# A nanobody against ribosomal protein bS16

The binder covers a patch of β-strands and neighbouring loops, plus the edge of a helix, on small ribosomal subunit protein bS16 from Spirochaetota. This surface mixes hydrophobic and aromatic side chains with charges of both signs.

Target sequence: MVKIRLKRFGTKKRPYYRIVVAESRNPRDGRVLDEVGLYHPIEKDPEKQIVVKEEQVREWLKRGAQPSETVKRLLNKKNITVK

Starting nanobody (VHH): DVQLVESGGGLVQAGGSLRVSCAASGRTFSKLLIGWFRQAPGKEREFVAAILIDFDVRYYADSVKGRFTISRDSAKNTVYLQMNSLKPEDTAVYYCAADPRRNPAGYDEAEEYDYWGQGTQVTVSS

The two are predicted to dock like this:
Amino acid sequence: MVKIRLKRFGTKKRPYYRIVVAESRNPRDGRVLDEVGLYHPIEKDPEKQIVVKEEQVREWLKRGAQPSETVKRLLNKKNITVK
Amino acid sequence: DVQLVESGGGLVQAGGSLRVSCAASGRTFSKLLIGWFRQAPGKEREFVAAILIDFDVRYYADSVKGRFTISRDSAKNTVYLQMNSLKPEDTAVYYCAADPRRNPAGYDEAEEYDYWGQGTQVTVSS
């Protein structure tokens, strides 16, 4: 099962996340299949806070990749609707 | 390791334009945050602009917004800084820097960048 999830980076005070595609049988720090976005929660410019490669994300969703609840919320904010 | 080579500096009259270039090698170009910093004589190094290559996210210092444009050419592993409407205050050595961690929270902090070029002089005459 392929998942789309956040991977945490940065420092304790200034975290940021990459939106990654990974296989569920891998550990949390296992191999990443693709990097499809960026989430920088403390960024004030909305266009830079959430950045996604829309076509790549849509293709992974079409292939049955399962976004986490947090990723679903971020994608919906970018008008990439996930039920 | 990342190798950075700046070029395109020179002398230009106020109001003029100049493009400086930063050629990067040694790591995958798309996996870099590349920034431009500048240092005038007797002043501290200051942030100018940065680009997160893979996502094309661009950042600018307030002092250069609307006048400078950062861009990339991934086929040439090169970042450009197009500097328009130049002022004497823009006179400085311009440095290219790279952060392979791609930290968007630290794009304007020189200490977050591990690799630096040698710099290129830009001089704006009045």

Residues are numbered sequentially along each chain, not by an antibody scheme. All structures and binding outcomes here are computed, and none has been measured. Each mutant is built on the running best, initially the starting nanobody, and compared with it.

## 1. Leu52→Arg/Tyr59→Phe

In the binder's CDR2, Leu52 grazes target Leu38 and Tyr59 rests against target Lys48. The double mutation is predicted to compromise affinity severely. No reliable binding pose emerges, and the effect of the added charge cannot be separated from that of the lost hydroxyl.

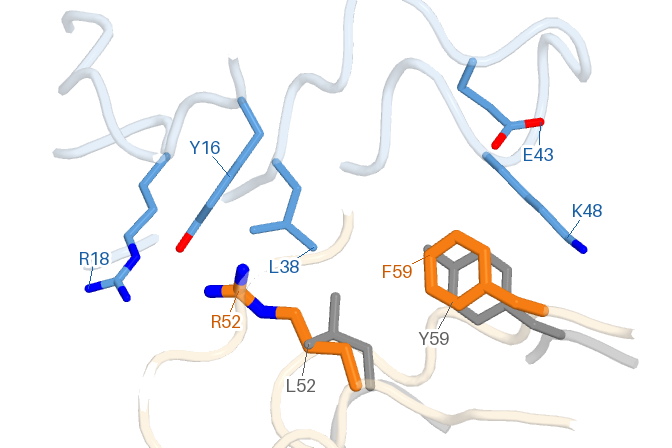
Leu52→Arg/Tyr59→Phe near target Tyr16, Arg18, Leu38, Glu43 and Lys48, with old side chains gray, new ones orange and target residues blue. Here and below, any dashes link polar atoms that lie close in one sampled model; the text counts only contacts that most of the models share.

## 2. Tyr59→His

Binder Tyr59, which lies against target Lys48, changes alone this time. The short version: likely much worse binding. The complex has no dependable pose. A smaller, more polar ring may be a poor partner for the lysine's hydrocarbon stem.

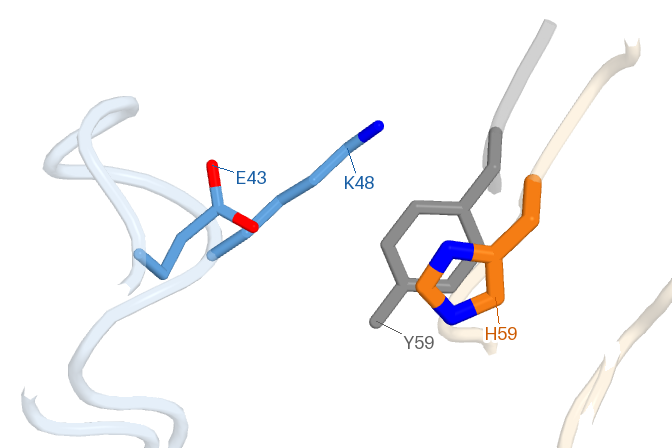
Tyr59→His with target Glu43 and Lys48.

## 3. Ala105→Glu

Ala105, in the binder's CDR3, touches target Arg14 and makes a backbone hydrogen bond to it. In the model, this mutation seems to help binding, and it is carried forward.

Glu105 forms a salt bridge with target Arg14, hydrogen-bonds to His40, and packs against both and Ile42. Binder Glu109 loses its own bridge to Arg14. The exchange probably pays because the new acid serves the arginine while also reaching target residues that alanine cannot.

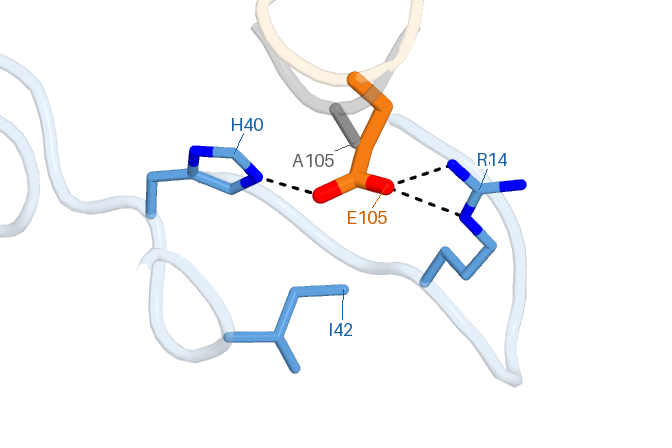
Ala105→Glu with target Arg14, His40 and Ile42.

## 4. Lys31→Gln/Arg58→Tyr

Binder Lys31 in CDR1 forms a salt bridge with target Glu35, and Arg58 in CDR2 makes a backbone hydrogen bond to target Lys48. In silico, this mutant's affinity declines relative to the running best. Tyr58 keeps the backbone bond, while neutral Gln31 only brushes Glu35. The lost charge pair is the likelier cause, though the mutations are not separated.

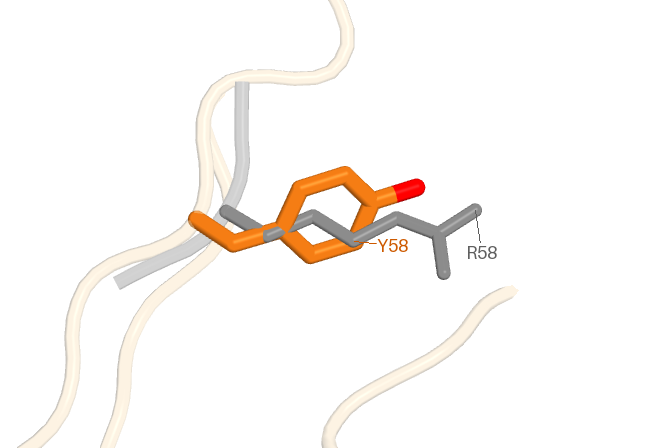
Arg58→Tyr, with no target residue near enough to be drawn.

## 5. Arg101→Lys/Pro104→Tyr

In CDR3, binder Arg101 makes a backbone hydrogen bond to target Arg18, and Pro104 sits against target Tyr16 and His40. The binder bearing both mutations is predicted to stick better than the running best, and both are kept.

Lys101 retains the backbone bond. Tyr104 packs against target Tyr16, Leu38 and His40 and hydrogen-bonds to the backbone of Tyr17 and Tyr39. Binder Leu52 also settles onto target Leu38, and Glu105 onto target Tyr16. Fuller coverage of this patch is a plausible reason, but neither mutation can be credited alone.

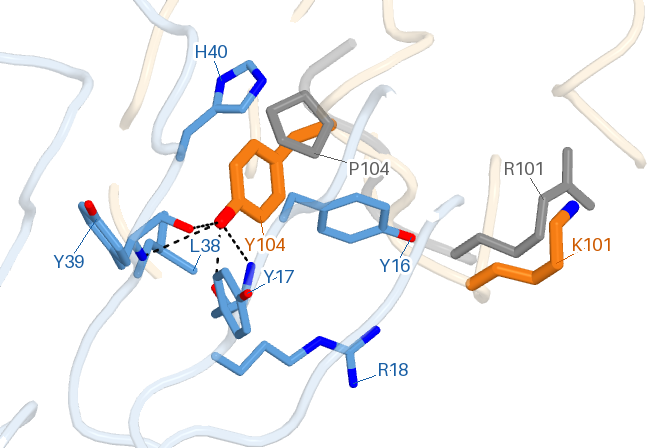
Arg101→Lys/Pro104→Tyr with target Tyr16, Tyr17, Arg18, Leu38, Tyr39 and His40.

## 6. Tyr104→Phe

This mutation removes the hydroxyl through which binder Tyr104 reaches the backbone of target Tyr17 and Tyr39. The sequence containing it is expected to bind more loosely. Phe104 still lies against target Tyr16, Leu38 and His40, but the hydrogen bonds are gone. A ring this large may need that polar anchoring to justify the room it takes.

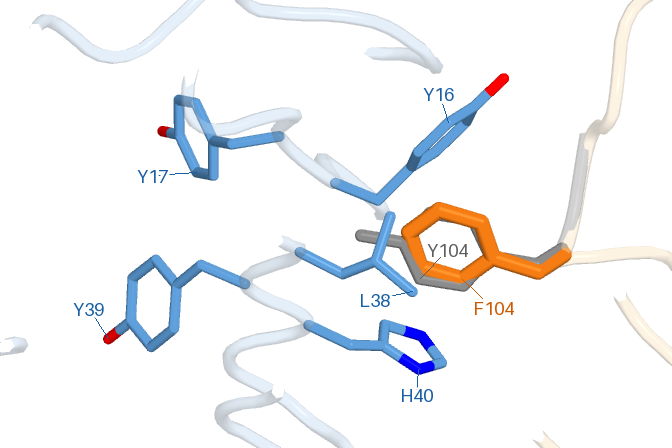
Tyr104→Phe with target Tyr16, Tyr17, Leu38, Tyr39 and His40.

## 7. Leu52→Lys

Binder Leu52 now packs against target Leu38. The mutation sharply compromises predicted affinity, leaving no credible pose. Placing a charge against a hydrophobic side chain is probably costly, which would also fit the mutant containing Arg52.

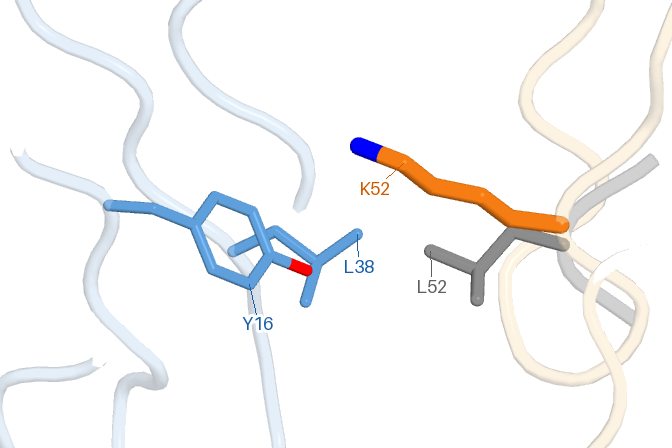
Leu52→Lys with target Tyr16 and Leu38.

## 8. Tyr59→Asn

A small amide replaces the binder ring that rests on target Lys48. The prediction in brief: likely far worse binding.

Asn59 hydrogen-bonds to Lys48, and binder Arg102 gains a backbone bond to target Tyr16. However, binder Val57 leaves Lys48, Asn103 leaves Tyr16, and Tyr104 loses its bond to target Tyr17. As with histidine, a smaller polar group seems unable to replace tyrosine's broad contact.

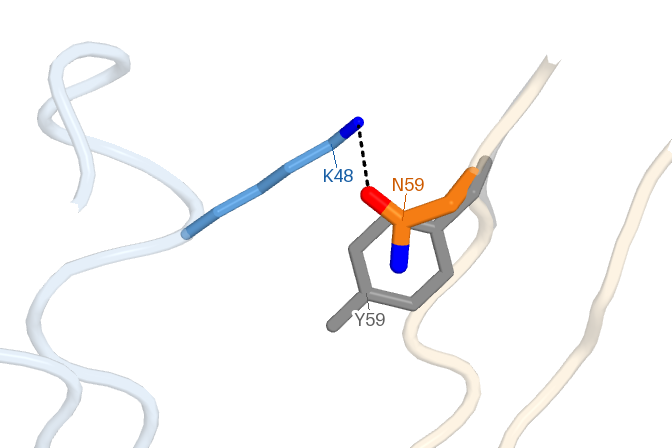
Tyr59→Asn with target Lys48.

## 9. Lys31→Thr

Binder Lys31, the salt-bridge partner of target Glu35, changes on its own. Computationally, this seems to hurt binding badly. Thr31 makes no lasting contact with the target. Together with the glutamine mutant, this suggests that the position needs reach and a positive charge.

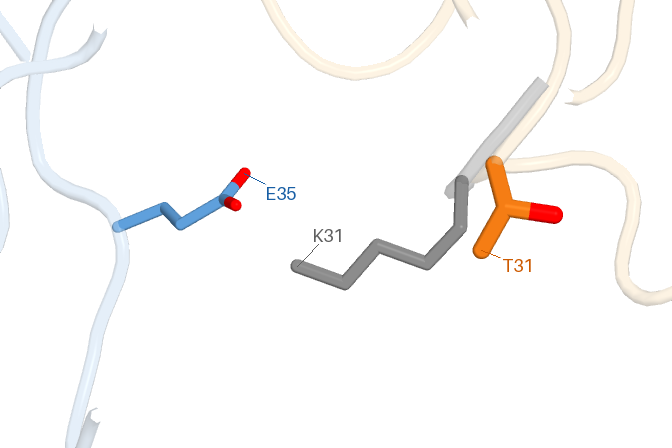
Lys31→Thr with target Glu35.

## 10. Asn103→Ala

Asn103, in the binder's CDR3, leans on target Tyr16. In silico, this mutant's affinity falls far below that of the running best. Ala103 has no steady target contact, binder Lys31 loses its bridge to target Glu35, and Tyr104 loses its bond to target Tyr39. These wider effects hint that asparagine helps shape the loop.

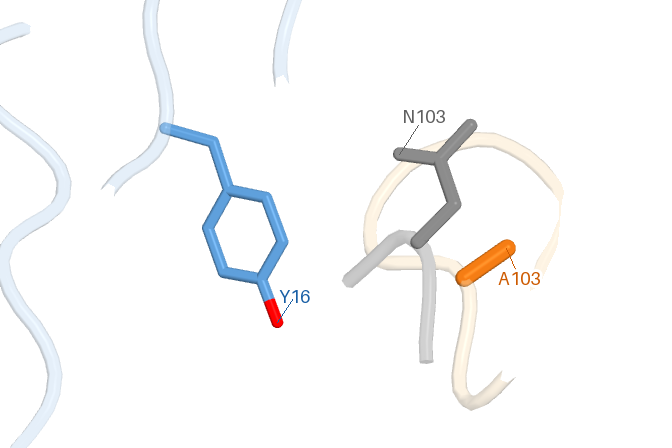
Asn103→Ala with target Tyr16.

## 11. Asn103→Leu

The same binder asparagine, against target Tyr16, becomes a hydrophobic residue of similar size. This binder is predicted to stick far less well than the running best, and it finds no reliable pose. Size alone appears insufficient, so asparagine's polar group or backbone preferences may be what counts.

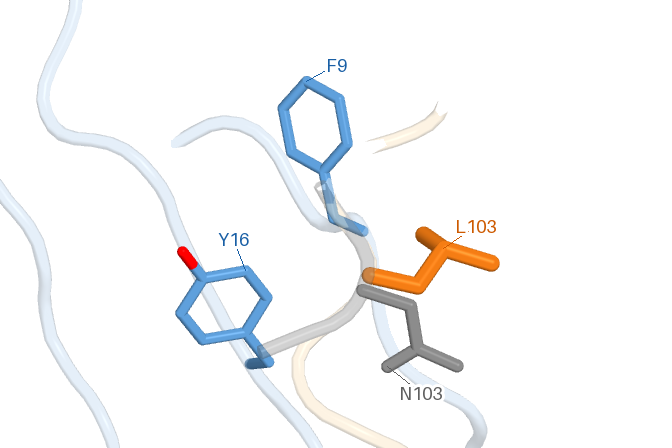
Asn103→Leu with target Phe9 and Tyr16.

## 12. Phe55→Val

Binder Phe55 in CDR2 spreads across the target strand from Glu35 to Leu38 and also touches Val51 and Lys53. The valine sequence is expected to bind much more loosely. Its placement on the target is uncertain. Valine is hydrophobic too, but probably too small to cover this surface.

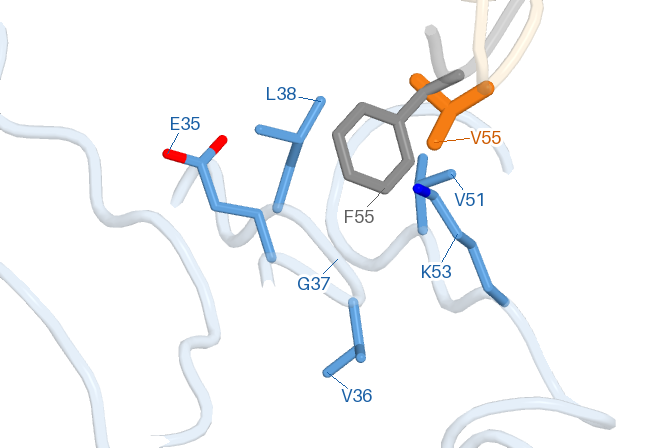
Phe55→Val with target Glu35, Val36, Gly37, Leu38, Val51 and Lys53.

## 13. Asp54→Ser

Binder Asp54 in CDR2 forms a salt bridge with target Lys53 but sits near the like charge of target Glu35. The mutation compromises predicted affinity. Ser54 hardly reaches Lys53, and binder Lys31 also loses its bridge to Glu35. The lost attractions apparently outweigh any relief from repulsion.

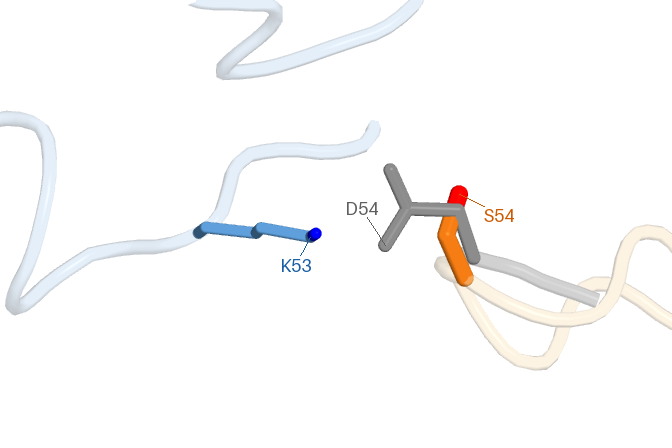
Asp54→Ser with target Lys53.

## 14. Val57→Gln

Binder Val57 in CDR2 nestles against target Lys48 and Val51. The computed verdict: likely much worse binding. Gln57 keeps the contact with Val51 but loses Lys48. A compact nonpolar group probably suits the lysine's stem better than a longer, polar one.

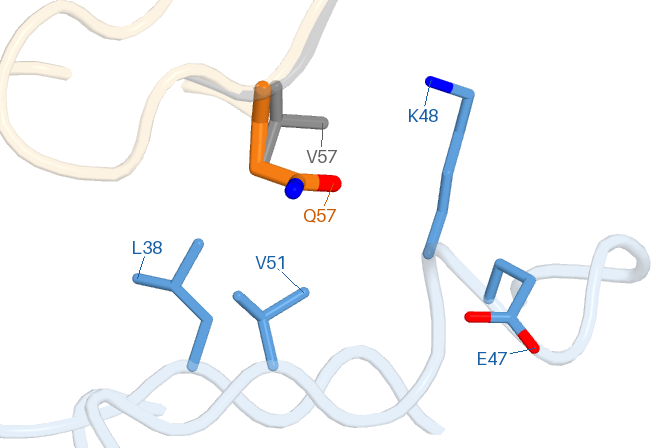
Val57→Gln with target Leu38, Glu47, Lys48 and Val51.

## 15. Lys31→Asn/Leu52→Tyr

Binder Lys31 pairs with target Glu35, and binder Leu52 touches target Leu38. In the model, mutating both seems to hurt binding greatly, and no trustworthy pose results. Losing the positive charge could be enough, judging by the threonine mutant, so this says little about Tyr52 itself.

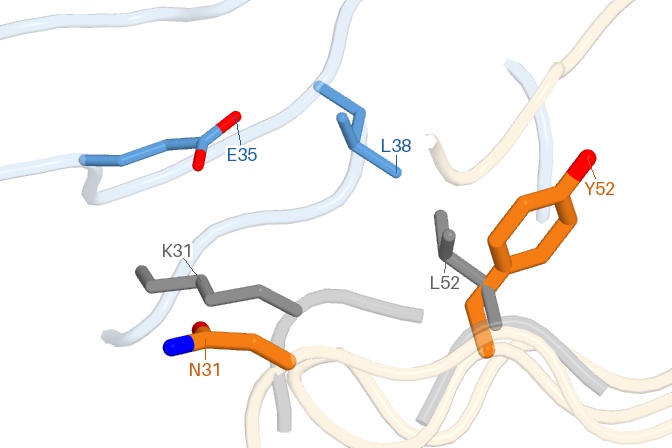
Lys31→Asn/Leu52→Tyr with target Glu35 and Leu38.

## 16. Phe55→Thr

A small polar residue replaces the binder ring that spans target Glu35 to Leu38, Val51 and Lys53. In silico, affinity declines steeply relative to the running best. As with valine, there is no convincing pose, which points to the missing ring more than to the added hydroxyl.

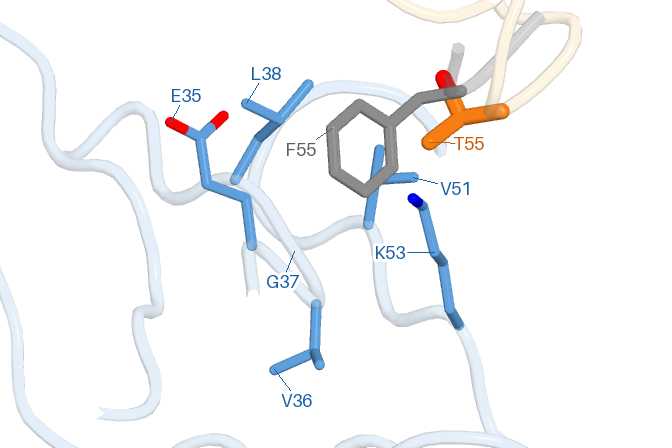
Phe55→Thr with target Glu35, Val36, Gly37, Leu38, Val51 and Lys53.

## 17. Tyr104→Ile

Binder Tyr104 packs against target Tyr16, Leu38 and His40 and bonds to the backbone of Tyr17 and Tyr39. The binder bearing isoleucine is predicted to stick better, and it becomes the running best.

Ile104 keeps the packing without the hydrogen bonds, and binder Arg102 gains a backbone bond to target Tyr16. Meanwhile, binder Leu52 and Phe55 lose touch with target Leu38, and Val57 with target Val51. The contacts do not fully explain the gain. Since phenylalanine lacks the same bonds and fares worse than tyrosine, isoleucine's compact, branched shape may let the loop seat better.

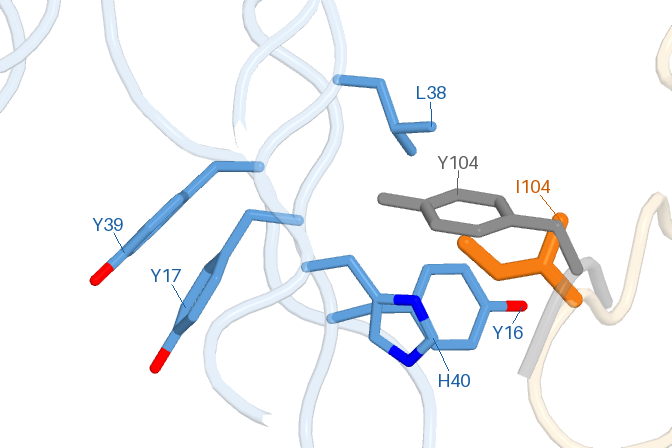
Tyr104→Ile with target Tyr16, Tyr17, Leu38, Tyr39 and His40.

## 18. Asp54→Glu

Binder Asp54 bridges to target Lys53 while lying close to target Glu35. The sequence with the longer acid is expected to bind about as tightly, and Asp54 stays. Glu54 keeps both the bridge and the nearby like charge, and adds packing against Lys53. Charge seems to matter more here than length.

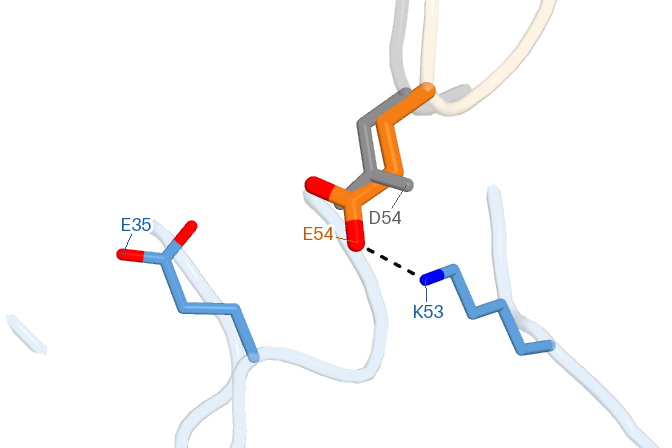
Asp54→Glu with target Glu35 and Lys53.

## The final design

The best design overall is mutant 17, which differs from the start by Arg101→Lys/Pro104→Ile/Ala105→Glu, all in CDR3. It is predicted to bind far better than the starting nanobody, and its interface is modelled with confidence.

Final sequence: DVQLVESGGGLVQAGGSLRVSCAASGRTFSKLLIGWFRQAPGKEREFVAAILIDFDVRYYADSVKGRFTISRDSAKNTVYLQMNSLKPEDTAVYYCAADPKRNIEGYDEAEEYDYWGQGTQVTVSS

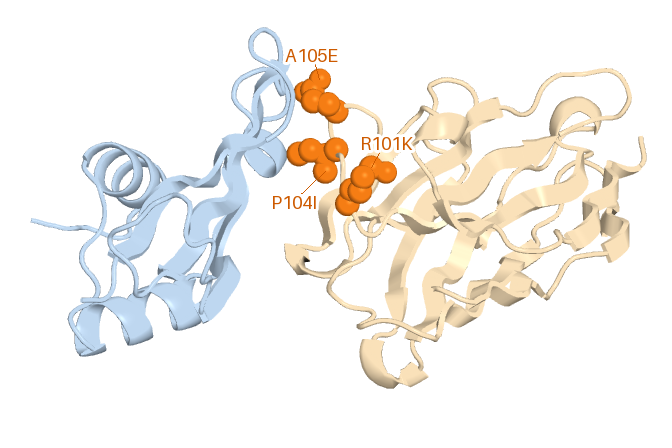
The whole final complex, with the target pale blue, the binder pale orange and the side chains that differ from the start as orange spheres.

## What this target wants

In CDR3, the predictions favor an acid at binder position 105, facing target Arg14 and His40. At 104 they favor a branched hydrophobic residue against target Tyr16, Leu38 and His40, with isoleucine ahead of tyrosine and tyrosine ahead of phenylalanine. Binder residues 101 and 102 make backbone bonds to target Arg18 and Tyr16. Asn103 is worth keeping, although it has no steady target contact in the final model.

In CDR2, they favor the large ring of Phe55 over target Val36, Gly37, Val51 and Lys53, compact Val57 against target Lys48, and the original Leu52 and Tyr59. They also favor complementary charges: binder Lys31, alongside Arg102, for target Glu35, and either acid at binder position 54 for target Lys53.

The changes to avoid, by these predictions, are neutralizing binder position 31 or 54, putting a positive charge at 52, shrinking the ring at 55 or 59, lengthening 57 into a polar residue, and replacing the asparagine at 103 with a nonpolar one.